A phenylalanine, side by side with a second one in a loop of the target, is the most distinctive residue of this site on a CHAP domain-containing protein from Pseudomonadota. The binder is an 87-residue helical minibinder. All structures and all gains or losses in binding are computed, and no experiment has checked them.

Target: MEFVDPLGLKSCSERIVDAANELNDNPLYSYVSAYGFGDHTNKCNLFVSDVLKKADIQPPERERKLVFFGGGPITAGTWADTTKEIPGFDIVTQPKPGDIVAISHEYADATGHVAIVSDIANDSGETIGAGGNGSHTTNWPWDKELSPKGTPVYRRCKEE

Starting binder: RNLTYDEVVKLLKRSNKEFKEKLGGKQISDKVLKRLISLYKELSDAEKDGKSSDAKIDSLEEQIIDVNKENMSKEQQDFLYSMYAQQ

The predicted pose of the binder on its target:
């Protein structure tokens, strides 16, 4: 007889959504905030990294080539680059809640450059990400009136 | 642990002073020291921007590695690393 293990009842995607909601509407991720990277910094990738950490998922980091300096959360550009593998994540073609969505900074016309997909409905959906005034929910990239010029890339966490 | 930019600057300056005193060797020139400090500043700024180019970050890291290789002996680089490890 197998015992049911109550640990791990939430999928990694469910943990990501829950973590994003817990860190939503938070001015710590604003451009002017001294948190993390310091004041007057874009924190969209830092927000995603913190969401993953809160979800008990190792956030991907840049490989550090220097001994005592560097590294940190991968950039929005890395999340959006389909030629790069990101350990623990797969590129997917149909978004679902918990996915990481990114557009290259060269194509982004709106505030969100890497964010968490929080909800999907028909031809619309929501993301949670860091904008200039902090983390917030928005319809990007699905807002037709504010649609970015680039093609979003979606990545889904792997269990294990 | 990773050093901040300010901590790297202090480490480089102290290590350069120690190269003469403890390794019996030549200090790196003021020009080279200023170049390294400038490269670390650029790298720090690029890494604190979520929209930075990966190519820019990679290039800055390679430039720092090249400056170290061109201007410091293996012994000097090991000494720099040992001073970091003592913090």
């Amino acid at each position: 007889m197998e015992f049911v293990d109550p640990l791990g009842l939430k999928s990694c995607s469910e943990r990501i959504v829950d973590a994003a909601n817990e860190l939503n509407d938070n001015p710590l991720y604003s451009y002017v905030s001294a948190y993390g990277f310091g004041d007057h910094t874009n924190k969209c990738n830092l927000f995603v990294s913190d969401v993953l950490k809160k979800a008990d998922i190792q956030p991907p980091e840049r490989e550090r080539k220097l001994v005592f300096f560097g590294g940190g959360p991968i950039t929005a550009g890395t999340w959006a680059d389909t030629t790069k593998e990101i350990p623990g994540f797969d590129i997917v073609t149909q978004p679902k809640p918990g996915d990481i969505v990114a557009i290259s900074h060269e194509y982004a016309d709106a505030t969100g450059h890497v964010a968490i997909v929080s909800d999907i409905a028909n031809d619309s959906g929501e993301t949670i990400g860091a904008g200039g005034n902090g983390s917030h929910t928005t319809n990007w990239p699905w807002d037709k009136e504010l649609s970015p010029k680039g093609t979003p890339v979606y990545r889904r966490c792997k269990e294990e | 642990r990773n050093l901040t930019y300010d901590e790297v600057v202090k480490l480089l300056k102290r290590s350069n002073k120690e190269f003469k005193e403890k390794l019996g060797g030549k200090q790196i020139s003021d020009k080279v020291l200023k170049r390294l400090i400038s490269l670390y500043k650029e790298l720090s700024d690029a890494e604190k921007d979520g929209k930075s180019s990966d190519a820019k970050i990679d290039s800055l890291e390679e430039q720092i590695i090249d400056v170290n290789k061109e201007n410091m002996s293996k012994e000097q680089q090991d000494f720099l690393y040992s001073m970091y490890a003592q913090q």

Every mutation is in the binder. Each mutant is built on and compared with the reference, the best design so far, initially the starting binder.

Would you expect Leu11Trp, Glu61Leu and Ile64Ala to help this binder engage the target?

Prediction: No, they should hinder it greatly. In the reference, Leu11 in helix 1 meets target Phe68, while Glu61 and Ile64 in helix 3 rest against target Leu66, with Glu61 also reaching Lys65. The mutant cannot be placed reliably, so its contacts are unknown. Tryptophan may crowd one spot while alanine leaves another underfilled.

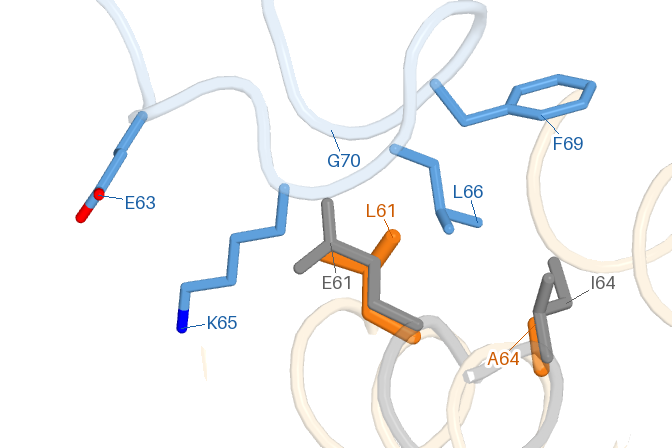
Glu61Leu and Ile64Ala near target Lys65 and Leu66, with old side chains gray, new ones orange and target residues blue. Only one of the repeated predictions is pictured each time, with dashes for its possible hydrogen bonds; the discussion ignores those that don't recur across predictions.

Can the Tyr40Trp, Asp49Gln, Glu62Met mutant out-bind the reference?

Prediction: No, it falls far short, with no dependable binding geometry. Binder Asp49 only grazes the target and Glu62 has no lasting contact, but Tyr40 in helix 2 lies against both target Phe68 and Phe69. The larger tryptophan ring is therefore a plausible, unproven culprit.

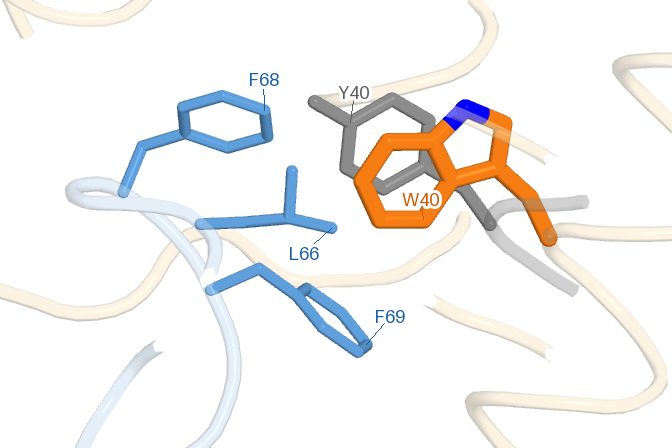
Tyr40Trp beside target Leu66, Phe68 and Phe69.

How would you describe the impact of Ser44Tyr, Lys48Glu and Glu61Lys on binding?

Prediction: Strongly negative, most likely, and the mutant's placement is uncertain. Little Ser44 sits against target Phe69, where tyrosine may not fit. Lys48, which meets target Phe37, and Glu61 both reverse charge, and a lysine at 61 could be repelled by target Lys65.

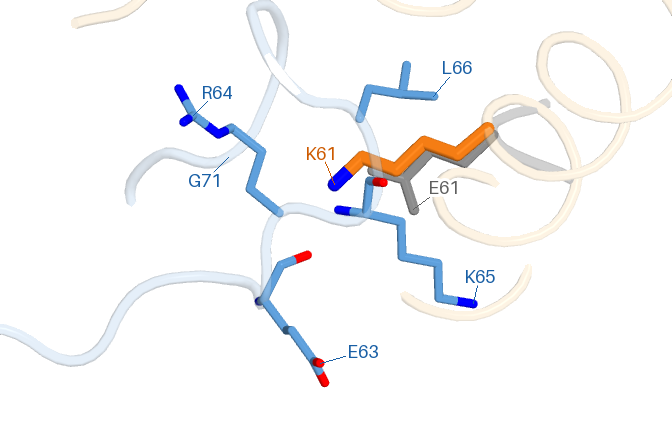
Glu61Lys near target Arg64, Lys65 and Leu66, with the mutant laid onto the reference pose.

Is binding to the target preserved in the Asn2Val, Glu47Tyr, Tyr84Asn mutant?

Prediction: Preserved and greatly improved. Val2 gives up asparagine's hydrogen bonds to target Arg64 and Gly70 and its contact with Phe69, but still leans on Arg64. Tyr47 in helix 2 loses glutamate's salt bridge to target Arg62 and hydrogen bond to Gly71, yet lies against Arg62, Gly70 and now Phe69. Asn84 keeps target Phe68 and releases Val67.

Elsewhere, binder Tyr81 gains Phe68, and binder Asp54 adds a hydrogen bond to the backbone of target Thr78. Covering the phenylalanines may be worth more than the lost polar bonds, though no single mutation can be credited. All three carry forward in the new reference.

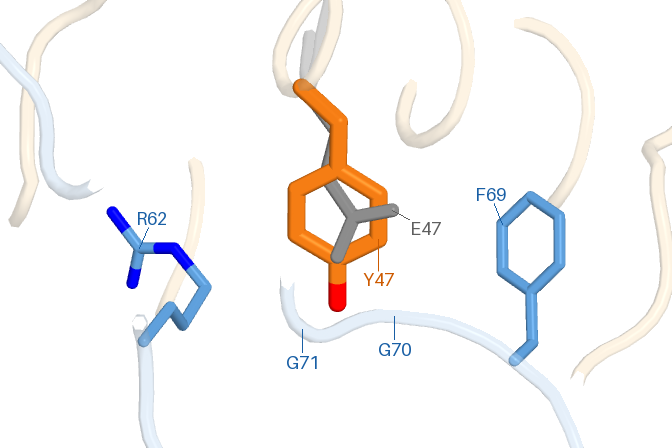
Glu47Tyr among target Arg62, Phe69, Gly70 and Gly71.

What is the effect of Val2Asn, Thr4Asn and Lys51Gly on binding or two?

Prediction: Very negative. Asn2 recovers its hydrogen bonds, while Asn4 loses threonine's faint touch on target Phe69. Gly51, in the loop after helix 2, trades lysine's contacts with target Asn42, Thr111 and Gly112 for a backbone hydrogen bond to Gly112. Binder Val8 and Tyr81 lose target Phe69 and Phe68 respectively, and binder Asp54 lies near the like-charged target Asp81. These shifts may outweigh the added hydrogen bonds.

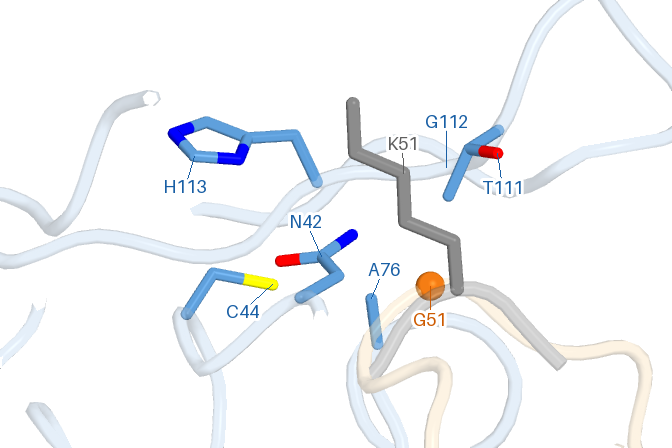
Lys51Gly beside target Asn42, Thr111 and Gly112.

Does the Tyr40Leu, Ser44Glu, Ser52Asp mutant hold on to the target more tightly?

Prediction: Seemingly not; its grip loosens sharply. Leu40 keeps target Phe69 but loses Phe68, as Val8 of the binder also does. Glu44 hardly reaches Phe69, and Asp52 stays peripheral, as serine was. Despite small gains elsewhere, the hydrophobic cover thins, which probably matters most.

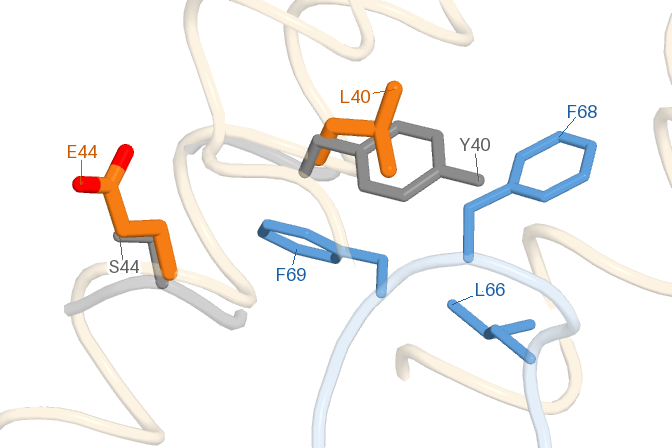
Tyr40Leu and Ser44Glu near target Phe68 and Phe69.

Would you expect Val2Thr, Leu43Phe and Asp54Ser to help engagement?

Prediction: No, they should hinder it badly. Asp54 in helix 3 forms salt bridges with target Arg62 and Lys84 and hydrogen bonds with Thr75 and Thr78. Neutral Ser54 loses all of these, keeping a touch on Thr78 and bonding to target Asp81 instead. Thr2 moves from target Arg64 to Phe69, and Phe43 adds Leu66 to its Phe69 contact, while binder Tyr47 loses Phe69. The dismantled charge network is the likeliest cost.

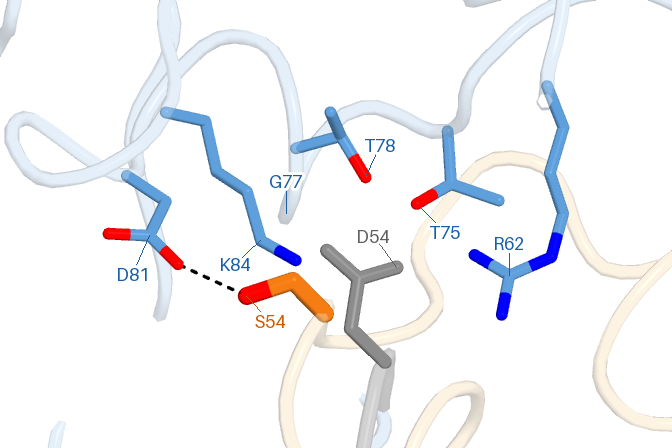
Asp54Ser among target Arg62, Thr75, Thr78, Asp81 and Lys84.

Can the Gly50Ala, Ile65Gly, Leu80Ile mutant out-bind the reference?

Prediction: No, it trails by a wide margin. The backbone of Gly50 hydrogen bonds to those of target Asn42 and Ala76, whereas Ala50 merely rests on Asn42. Even a methyl group may obstruct so close an approach. Gly65 abandons target Leu66 and could weaken helix 3, while Ile80 retains target Phe68.

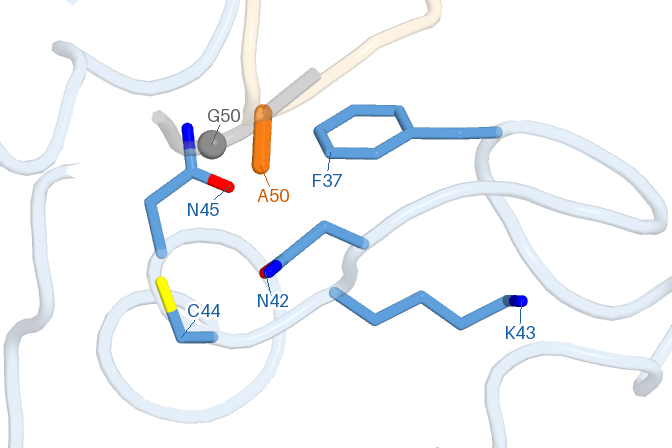
Gly50Ala near target Phe37, Asn42 and Asn45.

How would you describe the impact of Asp49Tyr, Gly50His and Tyr81Trp?

Prediction: Heavily negative, most likely. Tyr49 is as marginal as aspartate was, and Trp81 keeps tyrosine's contacts with target Val67 and Phe68. His50 bonds to the backbone of target Asn42 but lacks glycine's backbone pairing with Asn42 and Ala76. Binder Lys48 and Lys51 also shed contacts, suggesting that the bulkier loop seats poorly.

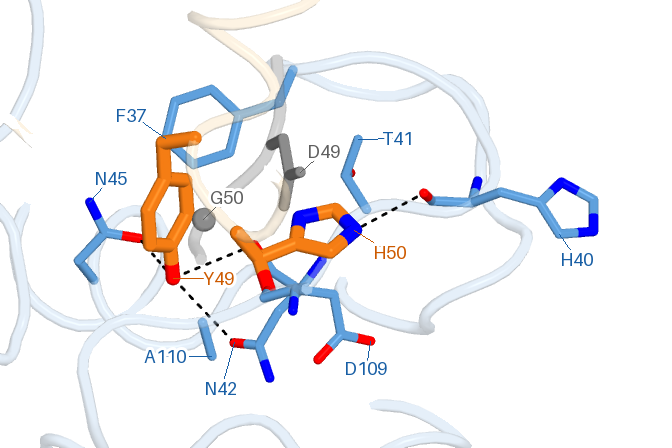
Gly50His and Asp49Tyr near target Phe37, Thr41 and Asn42, with the old binder laid onto the new pose.

Is binding preserved with Val2Asn, Tyr47Ile and Lys51Ala?

Prediction: No, it is reduced. Asn2 again hydrogen bonds to target Arg64 and the nearby backbone. Ile47 retains target Phe69 and Gly70 but not Arg62, and Ala51 only brushes the residues lysine lay against. Binder Asp58 gains a salt bridge to Arg62, apparently too little to offset the contact lost with these shorter side chains.

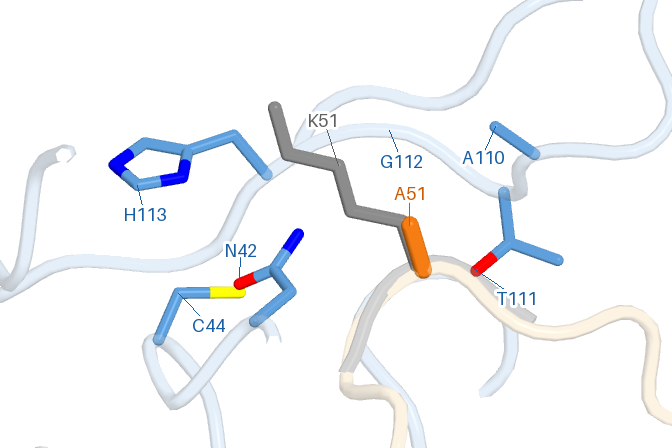
Lys51Ala beside target Asn42, Thr111 and Gly112.

What is the effect of Leu11Ile, Ser44Phe and Ile65Val, in brief?

Prediction: Very negative, and no trustworthy complex emerges. The original residues meet target Phe68, Phe69 and Leu66, respectively. Two of the swaps are conservative, so suspicion falls on the large ring at 44, as with tyrosine earlier, though neither ring is tested alone.

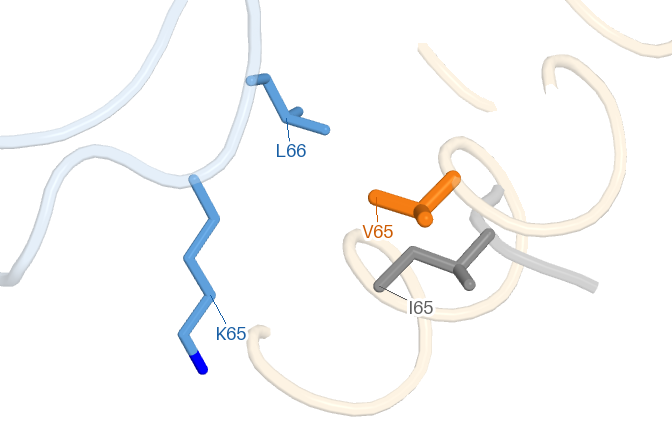
Ile65Val beside target Lys65 and Leu66.

Does the Tyr5Gly, Lys51Tyr, Asp54Asn mutant hold on more tightly?

Prediction: Seemingly not; its grip is far weaker and its position unresolved. Asparagine resembles Asp54 in shape but lacks the charge that pairs with target Arg62 and Lys84. Tyr51 may also crowd target Asn42 and Gly112, and glycine may loosen helix 1, where Tyr5 skims target Phe69.

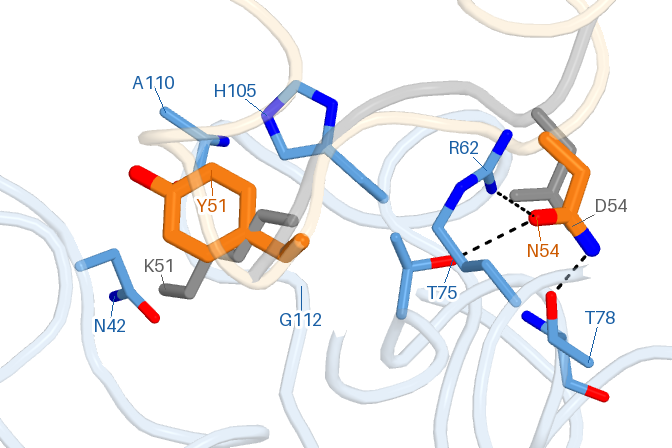
Lys51Tyr and Asp54Asn near target Asn42, Arg62, Thr78 and Gly112.

Would you expect Leu43Met, Gly50Met and Glu61Phe to help engagement?

Prediction: No, they should hinder it severely, and the mutant has no clear placement. In the reference, Leu43 meets target Phe69 and Glu61 meets target Lys65. Methionine at 50, like alanine and histidine, plausibly blocks the backbone's approach to the target, although the other mutations could contribute.

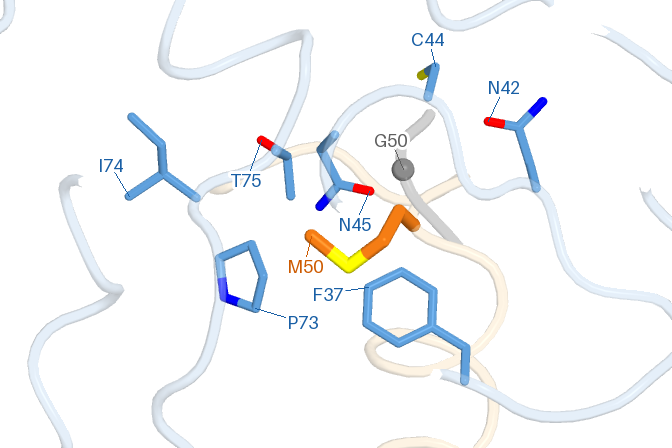
Gly50Met near target Phe37, Asn42 and Thr75, with the mutant laid onto the reference pose.

Can the Lys48His, Lys51Gly, Val67Ala mutant out-bind the reference?

Prediction: Yes, it can. His48 keeps lysine's contact with target Phe37, and binder position 67 makes no lasting contact before or after. Gly51 again exchanges side-chain contacts for a backbone hydrogen bond to target Gly112. Binder Ser53 now meets target His105, and binder Asp58 and Glu61 form salt bridges with target Arg62.

Removing lysines may suit this positively charged site. Yet Lys51Gly also appears in a much poorer mutant, so its value may depend on the accompanying mutations. All three carry forward in the new reference.

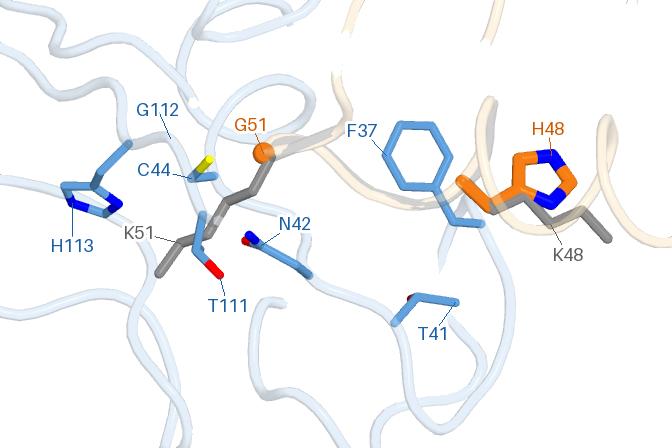
Lys51Gly and Lys48His near target Phe37, Asn42 and Gly112.

How would you describe the impact of Val8Ala, Tyr40Phe and Tyr47Ile?

Prediction: Strongly negative, most likely. Ala8 keeps target Phe68 but no longer reaches Phe69. Ile47 loses target Arg62 and Phe69, leaving only Gly70. Phe40 still meets both phenylalanines, so the uncovering of Phe69 from the other positions seems the better explanation.

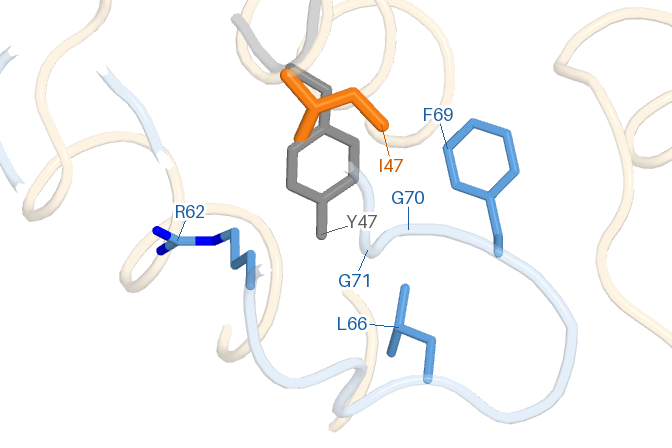
Tyr47Ile among target Arg62, Phe69 and Gly70.

Is binding preserved in the Leu11Asp, Leu43Phe, Ile65Val mutant?

Prediction: No, it is greatly reduced, with no credible arrangement on the target. Aspartate puts a charge where Leu11 meets target Phe68, which is probably costly. Phe43 and Val65 also alter the hydrophobic surface facing target Phe69 and Leu66, so the blame cannot be apportioned.

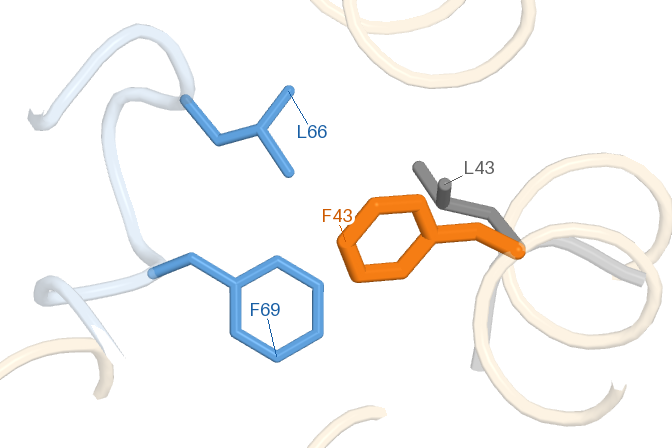
Leu43Phe beside target Leu66 and Phe69.

The best design overall carries Asn2Val, Glu47Tyr, Lys48His, Lys51Gly, Val67Ala and Tyr84Asn. It is predicted to bind far better than the starting binder, through a confidently modelled interface.

Final binder: RVLTYDEVVKLLKRSNKEFKEKLGGKQISDKVLKRLISLYKELSDAYHDGGSSDAKIDSLEEQIIDANKENMSKEQQDFLYSMNAQQ

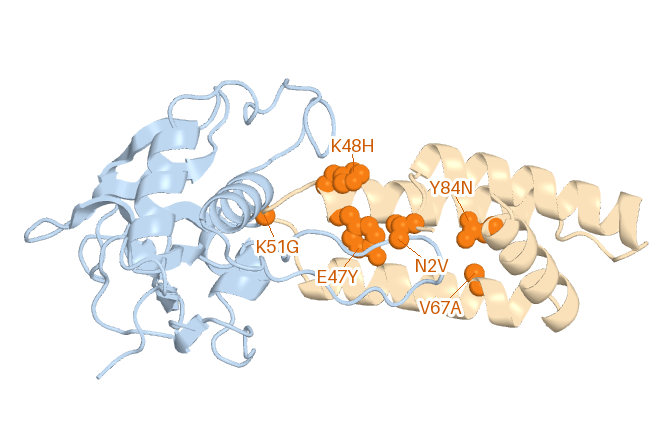
The final complex, with the target pale blue, the binder pale orange and side chains that differ from the start as orange spheres.

The predictions favor a close hydrophobic fit around target Leu66, Phe68 and Phe69. The binder supplies it with aliphatic side chains at 3, 8, 11, 43, 64, 65 and 80, tyrosines at 40, 47 and 81, and a small serine at 44. They also favor acidic binder residues facing the target's positive charges: Asp54 between Arg62 and Lys84, with Asp58 and Glu61 also pairing with Arg62. Binder Gly50, joined in the best design by Gly51, lets the loop bond backbone to backbone with target Asn42, Ala76 and Gly112.

Since mutations always come in groups, the cautions are inferences. The predictions argue against any side chain at binder position 50, a neutral residue at 54, bulk or charge at 11 and 44, and smaller residues that uncover the target's phenylalanines, even where new hydrogen bonds form elsewhere.